Q: The target is a PepSY domain-containing protein: MKKLTALFAATAIALTAGLAQARDLGPDEALKLRDAGTIKSFEELNKNAIAKHPGSSVHDTELEEEYGRYIYQVELRDPQGVKWDLELDAATGAVLKDHQDD

The starting antibody Fv, numbered sequentially along each chain, is: VH: EVQLVESGGGLVQPGGSLRLSCAASGFPVGLRNINWVRQAPGKGLEWVGEIKNIFLGGTTHYAESVKGRFTISRDDSKNSLYLQMNSLKTEDTAVYYCARLAYVRDSNNRYLNEMDPWGQGTTVTVSS VL: DIVMTQTPLSLSVTPGQPASISCKSSQSLLGRRGRIRMNWVLQKPGQSPQRLIYEASNRASGVPDRFSGSGSGTDFTLKISRVEAEDVGVYYCMQTQDLTTFGQGTKLEIK

Predicted complex (target, then binder):
Amino acid sequence: MKKLTALFAATAIALTAGLAQARDLGPDEALKLRDAGTIKSFEELNKNAIAKHPGSSVHDTELEEEYGRYIYQVELRDPQGVKWDLELDAATGAVLKDHQDD
Amino acid sequence: EVQLVESGGGLVQPGGSLRLSCAASGFPVGLRNINWVRQAPGKGLEWVGEIKNIFLGGTTHYAESVKGRFTISRDDSKNSLYLQMNSLKTEDTAVYYCARLAYVRDSNNRYLNEMDPWGQGTTVTVSS
Amino acid sequence: DIVMTQTPLSLSVTPGQPASISCKSSQSLLGRRGRIRMNWVLQKPGQSPQRLIYEASNRASGVPDRFSGSGSGTDFTLKISRVEAEDVGVYYCMQTQDLTTFGQGTKLEIK
């Protein structure tokens, strides 16, 4: 009982952190998905992200698979130096999340 | 087997120009951020600039000390990148390294970053 | 620019004794998803820089377990539990949170 409870709690914490289902995709995997048409081009995804905060530069990106979806995560820096964290659906190019990073 | 090799260093007068090359082997050069780092004689490491991987749009960024004088470019067909140095000053005298910001997969399937490999360096001397 | 400040700048250690190097950043190096955008780099005499510790606490492949890194946020430490002759060189901390900057370096010598 205590072992199972501890394992469940640890698993739940990992799931809430997105570790159990989310995985980072390497450059080779990302290129294969783009070439297969499974995800949009990186230029289009970046353009969609920058459109939310015009004049921003792309500081960091990650591609991950989460719950059967491909999520493109983008950190932007706007002209005032403010950081913005976005998530896009890599298959459609739609912006899923957009929030200011503290 | 993964390597970076710098070349093109030499002696040049102040105000001159020089182009350094960084040839990559064992990985496609466009899939990683590549940095130029220099070290003046008897001094520490100083970041010069970078070219971002294709996911980041291949953008370039520079230290303030070289901005407007140095330009980084990449040629995927030769698996190489270049540092074009213009309007050289005596304080640009250094060994110039290229170094890759590599991905390391951790046990949680995250990609963490380390600076590896570093090239052997090429020496630039700016002197009259 | 994020400023990286190392202490001490020079360290002379008797073989077999521990060593500790501190690095402080002017801004947090904590990135998204718990990443820590701080690395340690070693430059041995006459050699190119080489990887040592990535993401504050992870030993690079081939680095002996006498090396350990710790810290998060702005305060970081590199420890060598038992210094050996091959450990001589200059140790740099390096941030990749906002562009890249290096600490001044800490020269480790054997006395």

A: All structures and outcomes described here are model predictions rather than experimental measurements.

Q: What happens with F to V at position 55 of VH, in CDR-H2?

A: The modelled interface improves, and this mutant becomes the reference. Valine still rests against target P27 and F42, but gives up target A30 and the backbone hydrogen bonds to target N46 and Y72. Meanwhile, VH L31 meets target D28, and VH R32 forms a salt bridge with it. The benefit may come from that rearrangement more than from valine itself.

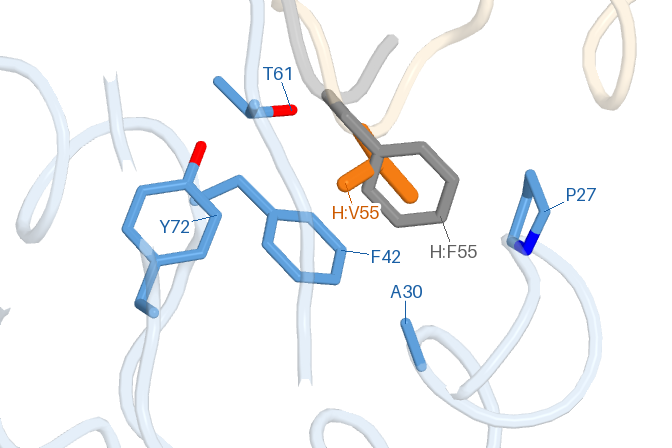
F to V at VH position 55, with the old side chain gray, the new one orange and target residues, including P27, A30 and F42, blue. Here and below, any dashes link polar atoms that lie close in one sampled model; the discussion ignores those that don't recur across predictions.

Q: And R to G at position 35 of VL, in CDR-L1?

A: The edit is computed to be unfavorable, so the reference stays. Arginine pairs with target E62, whereas glycine makes no lasting contact, and VL R37 also loses its salt bridge to target D60. Glycine may loosen the loop as well as removing a charge.

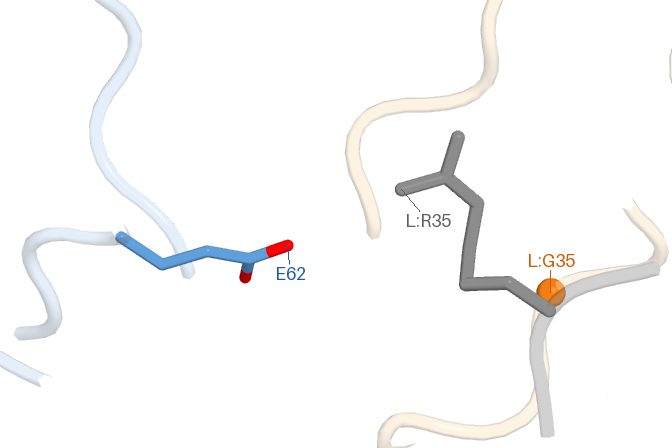
R to G at VL position 35, beside target E62.

Q: What about R to N at position 37 of VL, in the same loop?

A: The modelled interface deteriorates, and arginine is kept. Its salt bridges to target D60 and E62 disappear with nothing in their place. Short, neutral asparagine seems a poor match for this acidic strand.

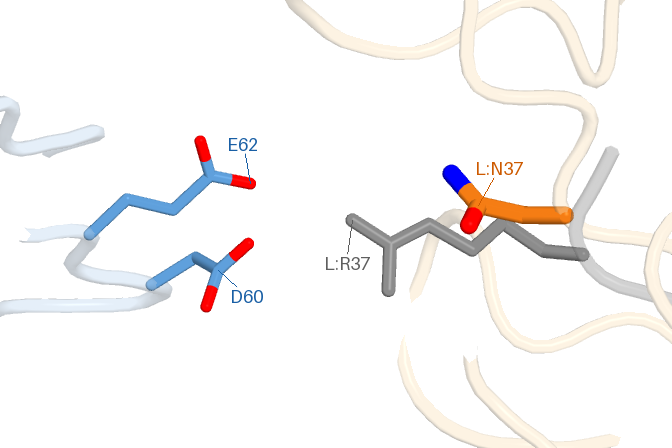
R to N at VL position 37, with target D60 and E62.

Q: How does Q to M at position 97 of VL, in CDR-L3, fare?

A: The computed result is essentially unchanged, and the edit is not carried forward. A backbone hydrogen bond to target H59 gives way to a glancing contact with target K83, and VL R37 loses its bridge to target E62. Neither loss appears decisive.

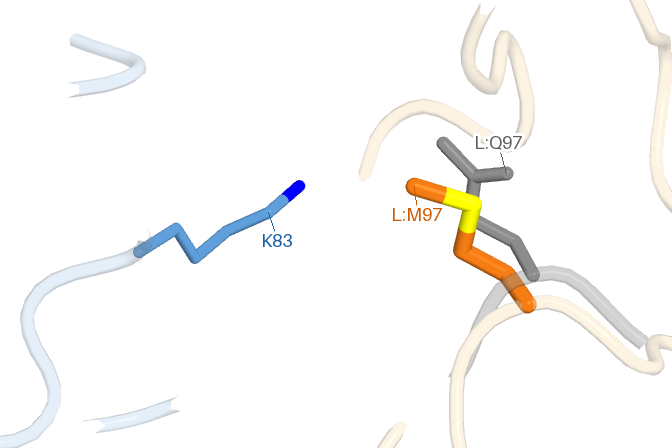
Q to M at VL position 97, near target K83.

Q: What does L to A at position 56 of VH, in CDR-H2, do?

A: It improves the modelled interface, giving a new reference with VH V55 and A56. Leucine lies against target D60 and T61, while alanine only brushes target N46, V58 and T61. VH L31 also regains contact with target P27. Removing a bulky hydrophobic group from a polar surface may let the loop settle more comfortably.

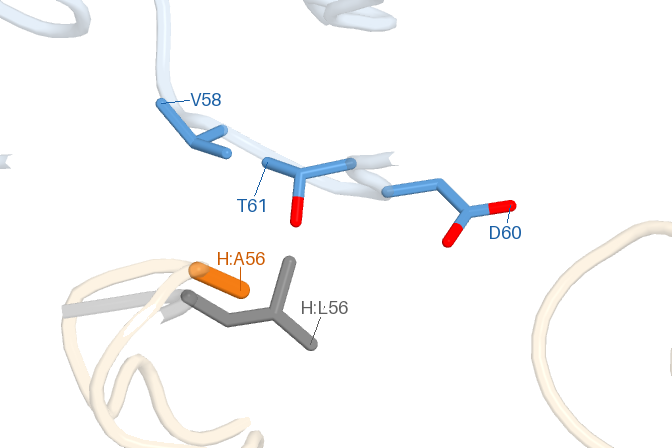
L to A at VH position 56, with target V58, D60 and T61.

Q: And D to N at position 98 of VL, in CDR-L3?

A: This mutant comes out about level with the reference, which is retained. Neutralizing the aspartate replaces its salt bridge to target R77 with faint contacts to target H59 and R77. A new bridge between VL R35 and target D24 may compensate.

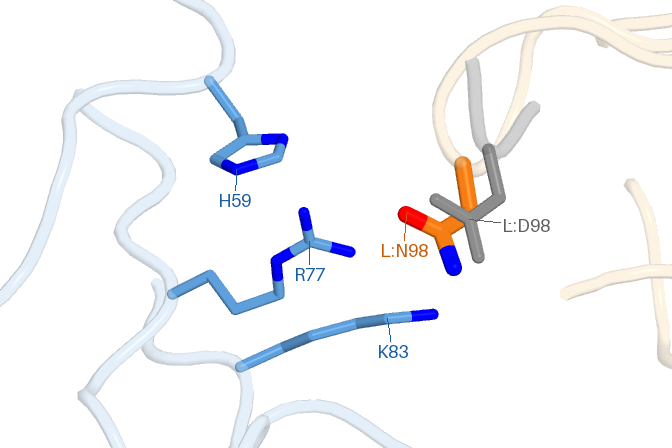
D to N at VL position 98, with target H59, R77 and K83.

Q: What follows from R to N at position 33 of VL, in CDR-L1?

A: The modelled interface deteriorates sharply, so the edit is dropped. Asparagine hydrogen-bonds to target E64 and Q73, but arginine's salt bridge to target D24 is gone. Neutral hydrogen bonds apparently cannot replace a long, positive side chain among these acidic residues.

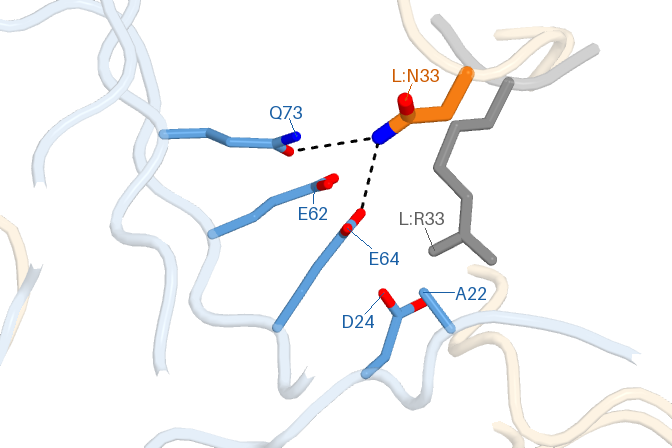
R to N at VL position 33, with target D24, E62, E64 and Q73.

Q: What about V to F at position 55 of VH, restoring the starting residue?

A: This is computed to be favorable, and the reference now carries VH F55 and A56. Phenylalanine keeps the contacts with target P27 and F42 and adds target A30 and L31. Backbone hydrogen bonds to target N46 and Y72 are present both before and after. Elsewhere, VL R32 and R35 gain salt bridges to target D60 and D24, respectively, while VH R32 loses its bridge to target D28.

The opposite edit is favorable beside VH L56, so the preference seems to depend on the neighbor. Alanine may leave the ring more room to fit this hydrophobic patch.

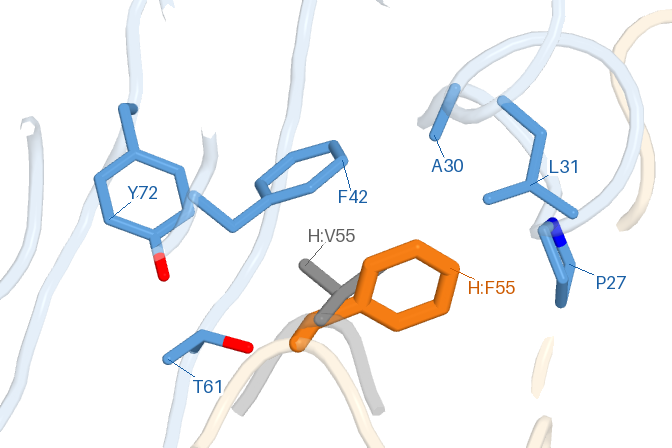
V to F at VH position 55, with target P27, A30, L31 and F42.

Q: How does R to T at position 33 of VL compare?

A: The computed effect is unfavorable, and the reference stands. Here arginine bridges to target D24 and E64 and hydrogen-bonds to the backbone of target A22. Threonine merely grazes target E62, E64 and Q73, and VL R32 loses its bridges to target D60 and E62. Lost reach and charge are again the likely cause.

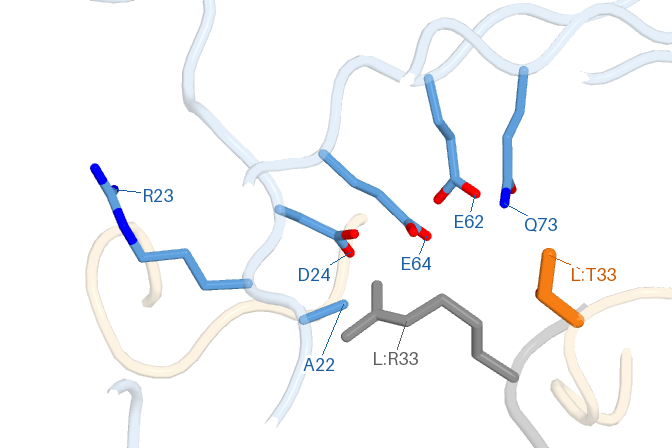
R to T at VL position 33, with target A22, D24, E62, E64 and Q73.

Q: And R to Q at position 32 of VL, also in CDR-L1?

A: The modelled interface deteriorates, so glutamine is not adopted. Arginine forms salt bridges with target D60, E62 and D85, whereas glutamine touches and hydrogen-bonds to D85 alone. It seems to give up the charge while offering little in return.

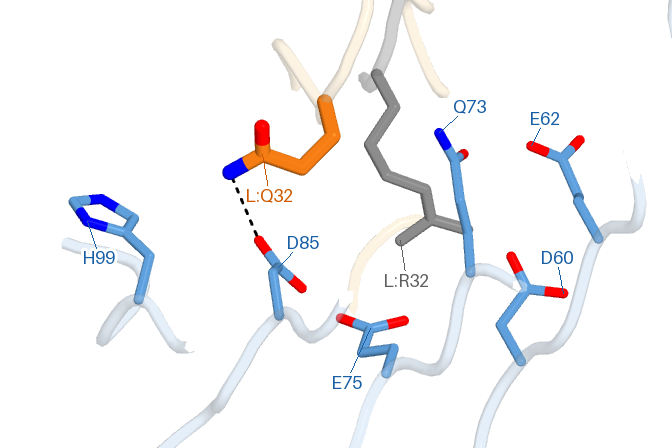
R to Q at VL position 32, with target D60, E62 and D85.

Q: What happens with R to Q at position 33 of VL?

A: That edit is computed to be unfavorable too, and arginine stays. Glutamine hydrogen-bonds to target E64 but loses target A22 and D24. The bridges from VL R35 to target D24 and from VL R37 to target E62 also disappear. Even a fairly long polar side chain falls short, which suggests that charge matters here.

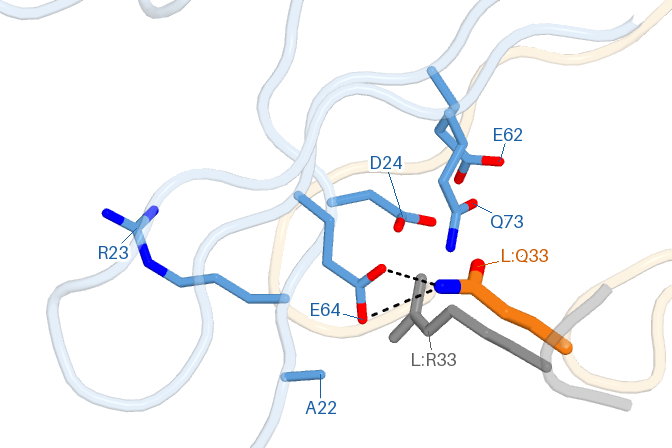
R to Q at VL position 33, with target A22, D24 and E64.

Q: What about V to I at position 104 of VH, in CDR-H3?

A: It makes no appreciable computed difference, and the reference keeps valine. Neither residue holds a consistent contact with the target in this comparison, so the extra carbon probably has little to act on.

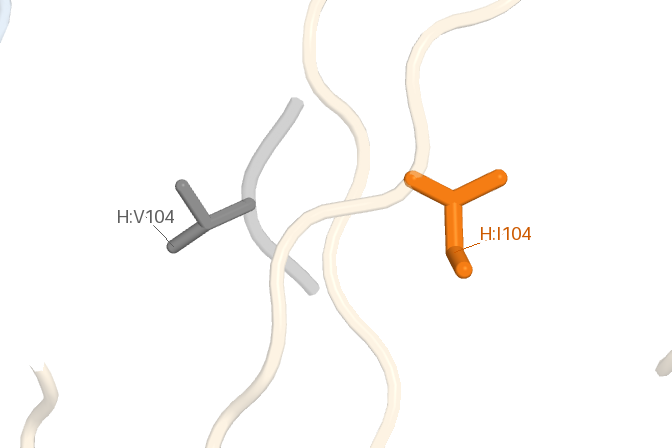
V to I at VH position 104, with the old binder overlaid on the new pose and no target residue near enough to draw.

Q: And R to N at position 35 of VL?

A: The modelled interface holds roughly steady, leaving the reference as it is. The salt bridge to target D24 vanishes, asparagine finds no stable partner, and VL R37 loses its bridge to target E62. However, VH R110 gains one to target E64, which may offset this. Arginine thus seems dispensable here. Glycine's poorer result could reflect its flexibility or the different reference.

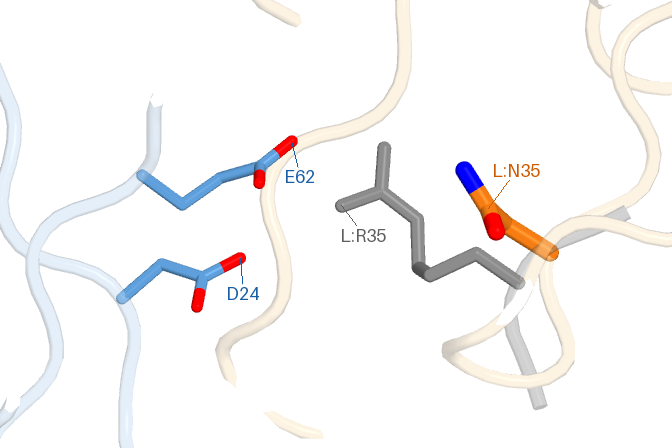
R to N at VL position 35, with target D24 and E62.

Q: What does R to F at position 32 of VL do?

A: The modelled interface improves, and this mutant becomes the reference. In place of salt bridges to target D60, E62 and D85, the ring lies across the target's strands, against D60, T61, E62, Q73, V74, E75 and D85. VH D106 and S107 also gain contacts with target G26 and R23, respectively. Even charged side chains have nonpolar stretches, and covering them may repay the lost charge in a way glutamine cannot.

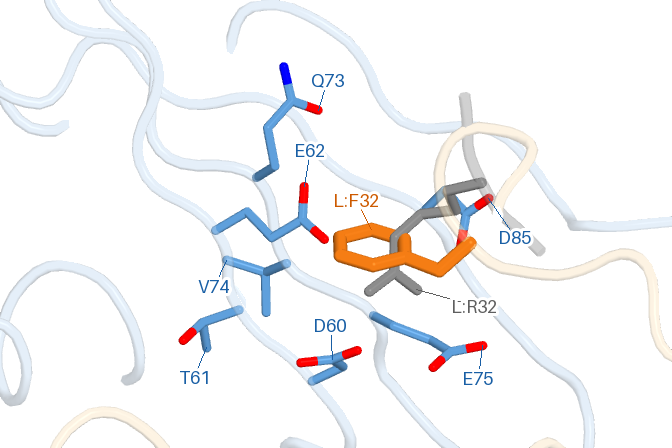
R to F at VL position 32, with the old binder overlaid on the new pose, beside target D60, E62, Q73, E75 and D85.

Q: Which design comes out best overall?

A: That latest reference, computed to be far more favorable than the start. It differs only by L to A at position 56 of VH and R to F at position 32 of VL: VH: EVQLVESGGGLVQPGGSLRLSCAASGFPVGLRNINWVRQAPGKGLEWVGEIKNIFAGGTTHYAESVKGRFTISRDDSKNSLYLQMNSLKTEDTAVYYCARLAYVRDSNNRYLNEMDPWGQGTTVTVSS VL: DIVMTQTPLSLSVTPGQPASISCKSSQSLLGFRGRIRMNWVLQKPGQSPQRLIYEASNRASGVPDRFSGSGSGTDFTLKISRVEAEDVGVYYCMQTQDLTTFGQGTKLEIK

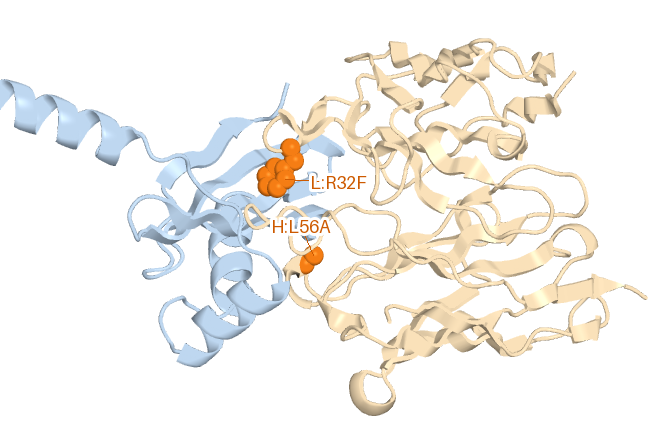
The whole final complex, with the target pale blue, the binder pale orange and the side chains that differ from the start as orange spheres.

Q: What does this target want from a binder?

A: The predictions favor an aromatic ring at VL 32, lying across the target's strands, with arginines nearby: VL R33 for target D24, E62 and E64, and VL R37 for target D60 and E75. In VH, they favor a small residue at 56 and, alongside it, phenylalanine at 55 against target P27, A30, L31 and F42.

Methionine at VL 97, asparagine at VL 35 or 98, and isoleucine at VH 104 are tolerated without computed gain. The predictions argue against bulky leucine at VH 56, glutamine at VL 32, glycine at VL 35, and neutral polar replacements for arginine at VL 37 and, above all, VL 33.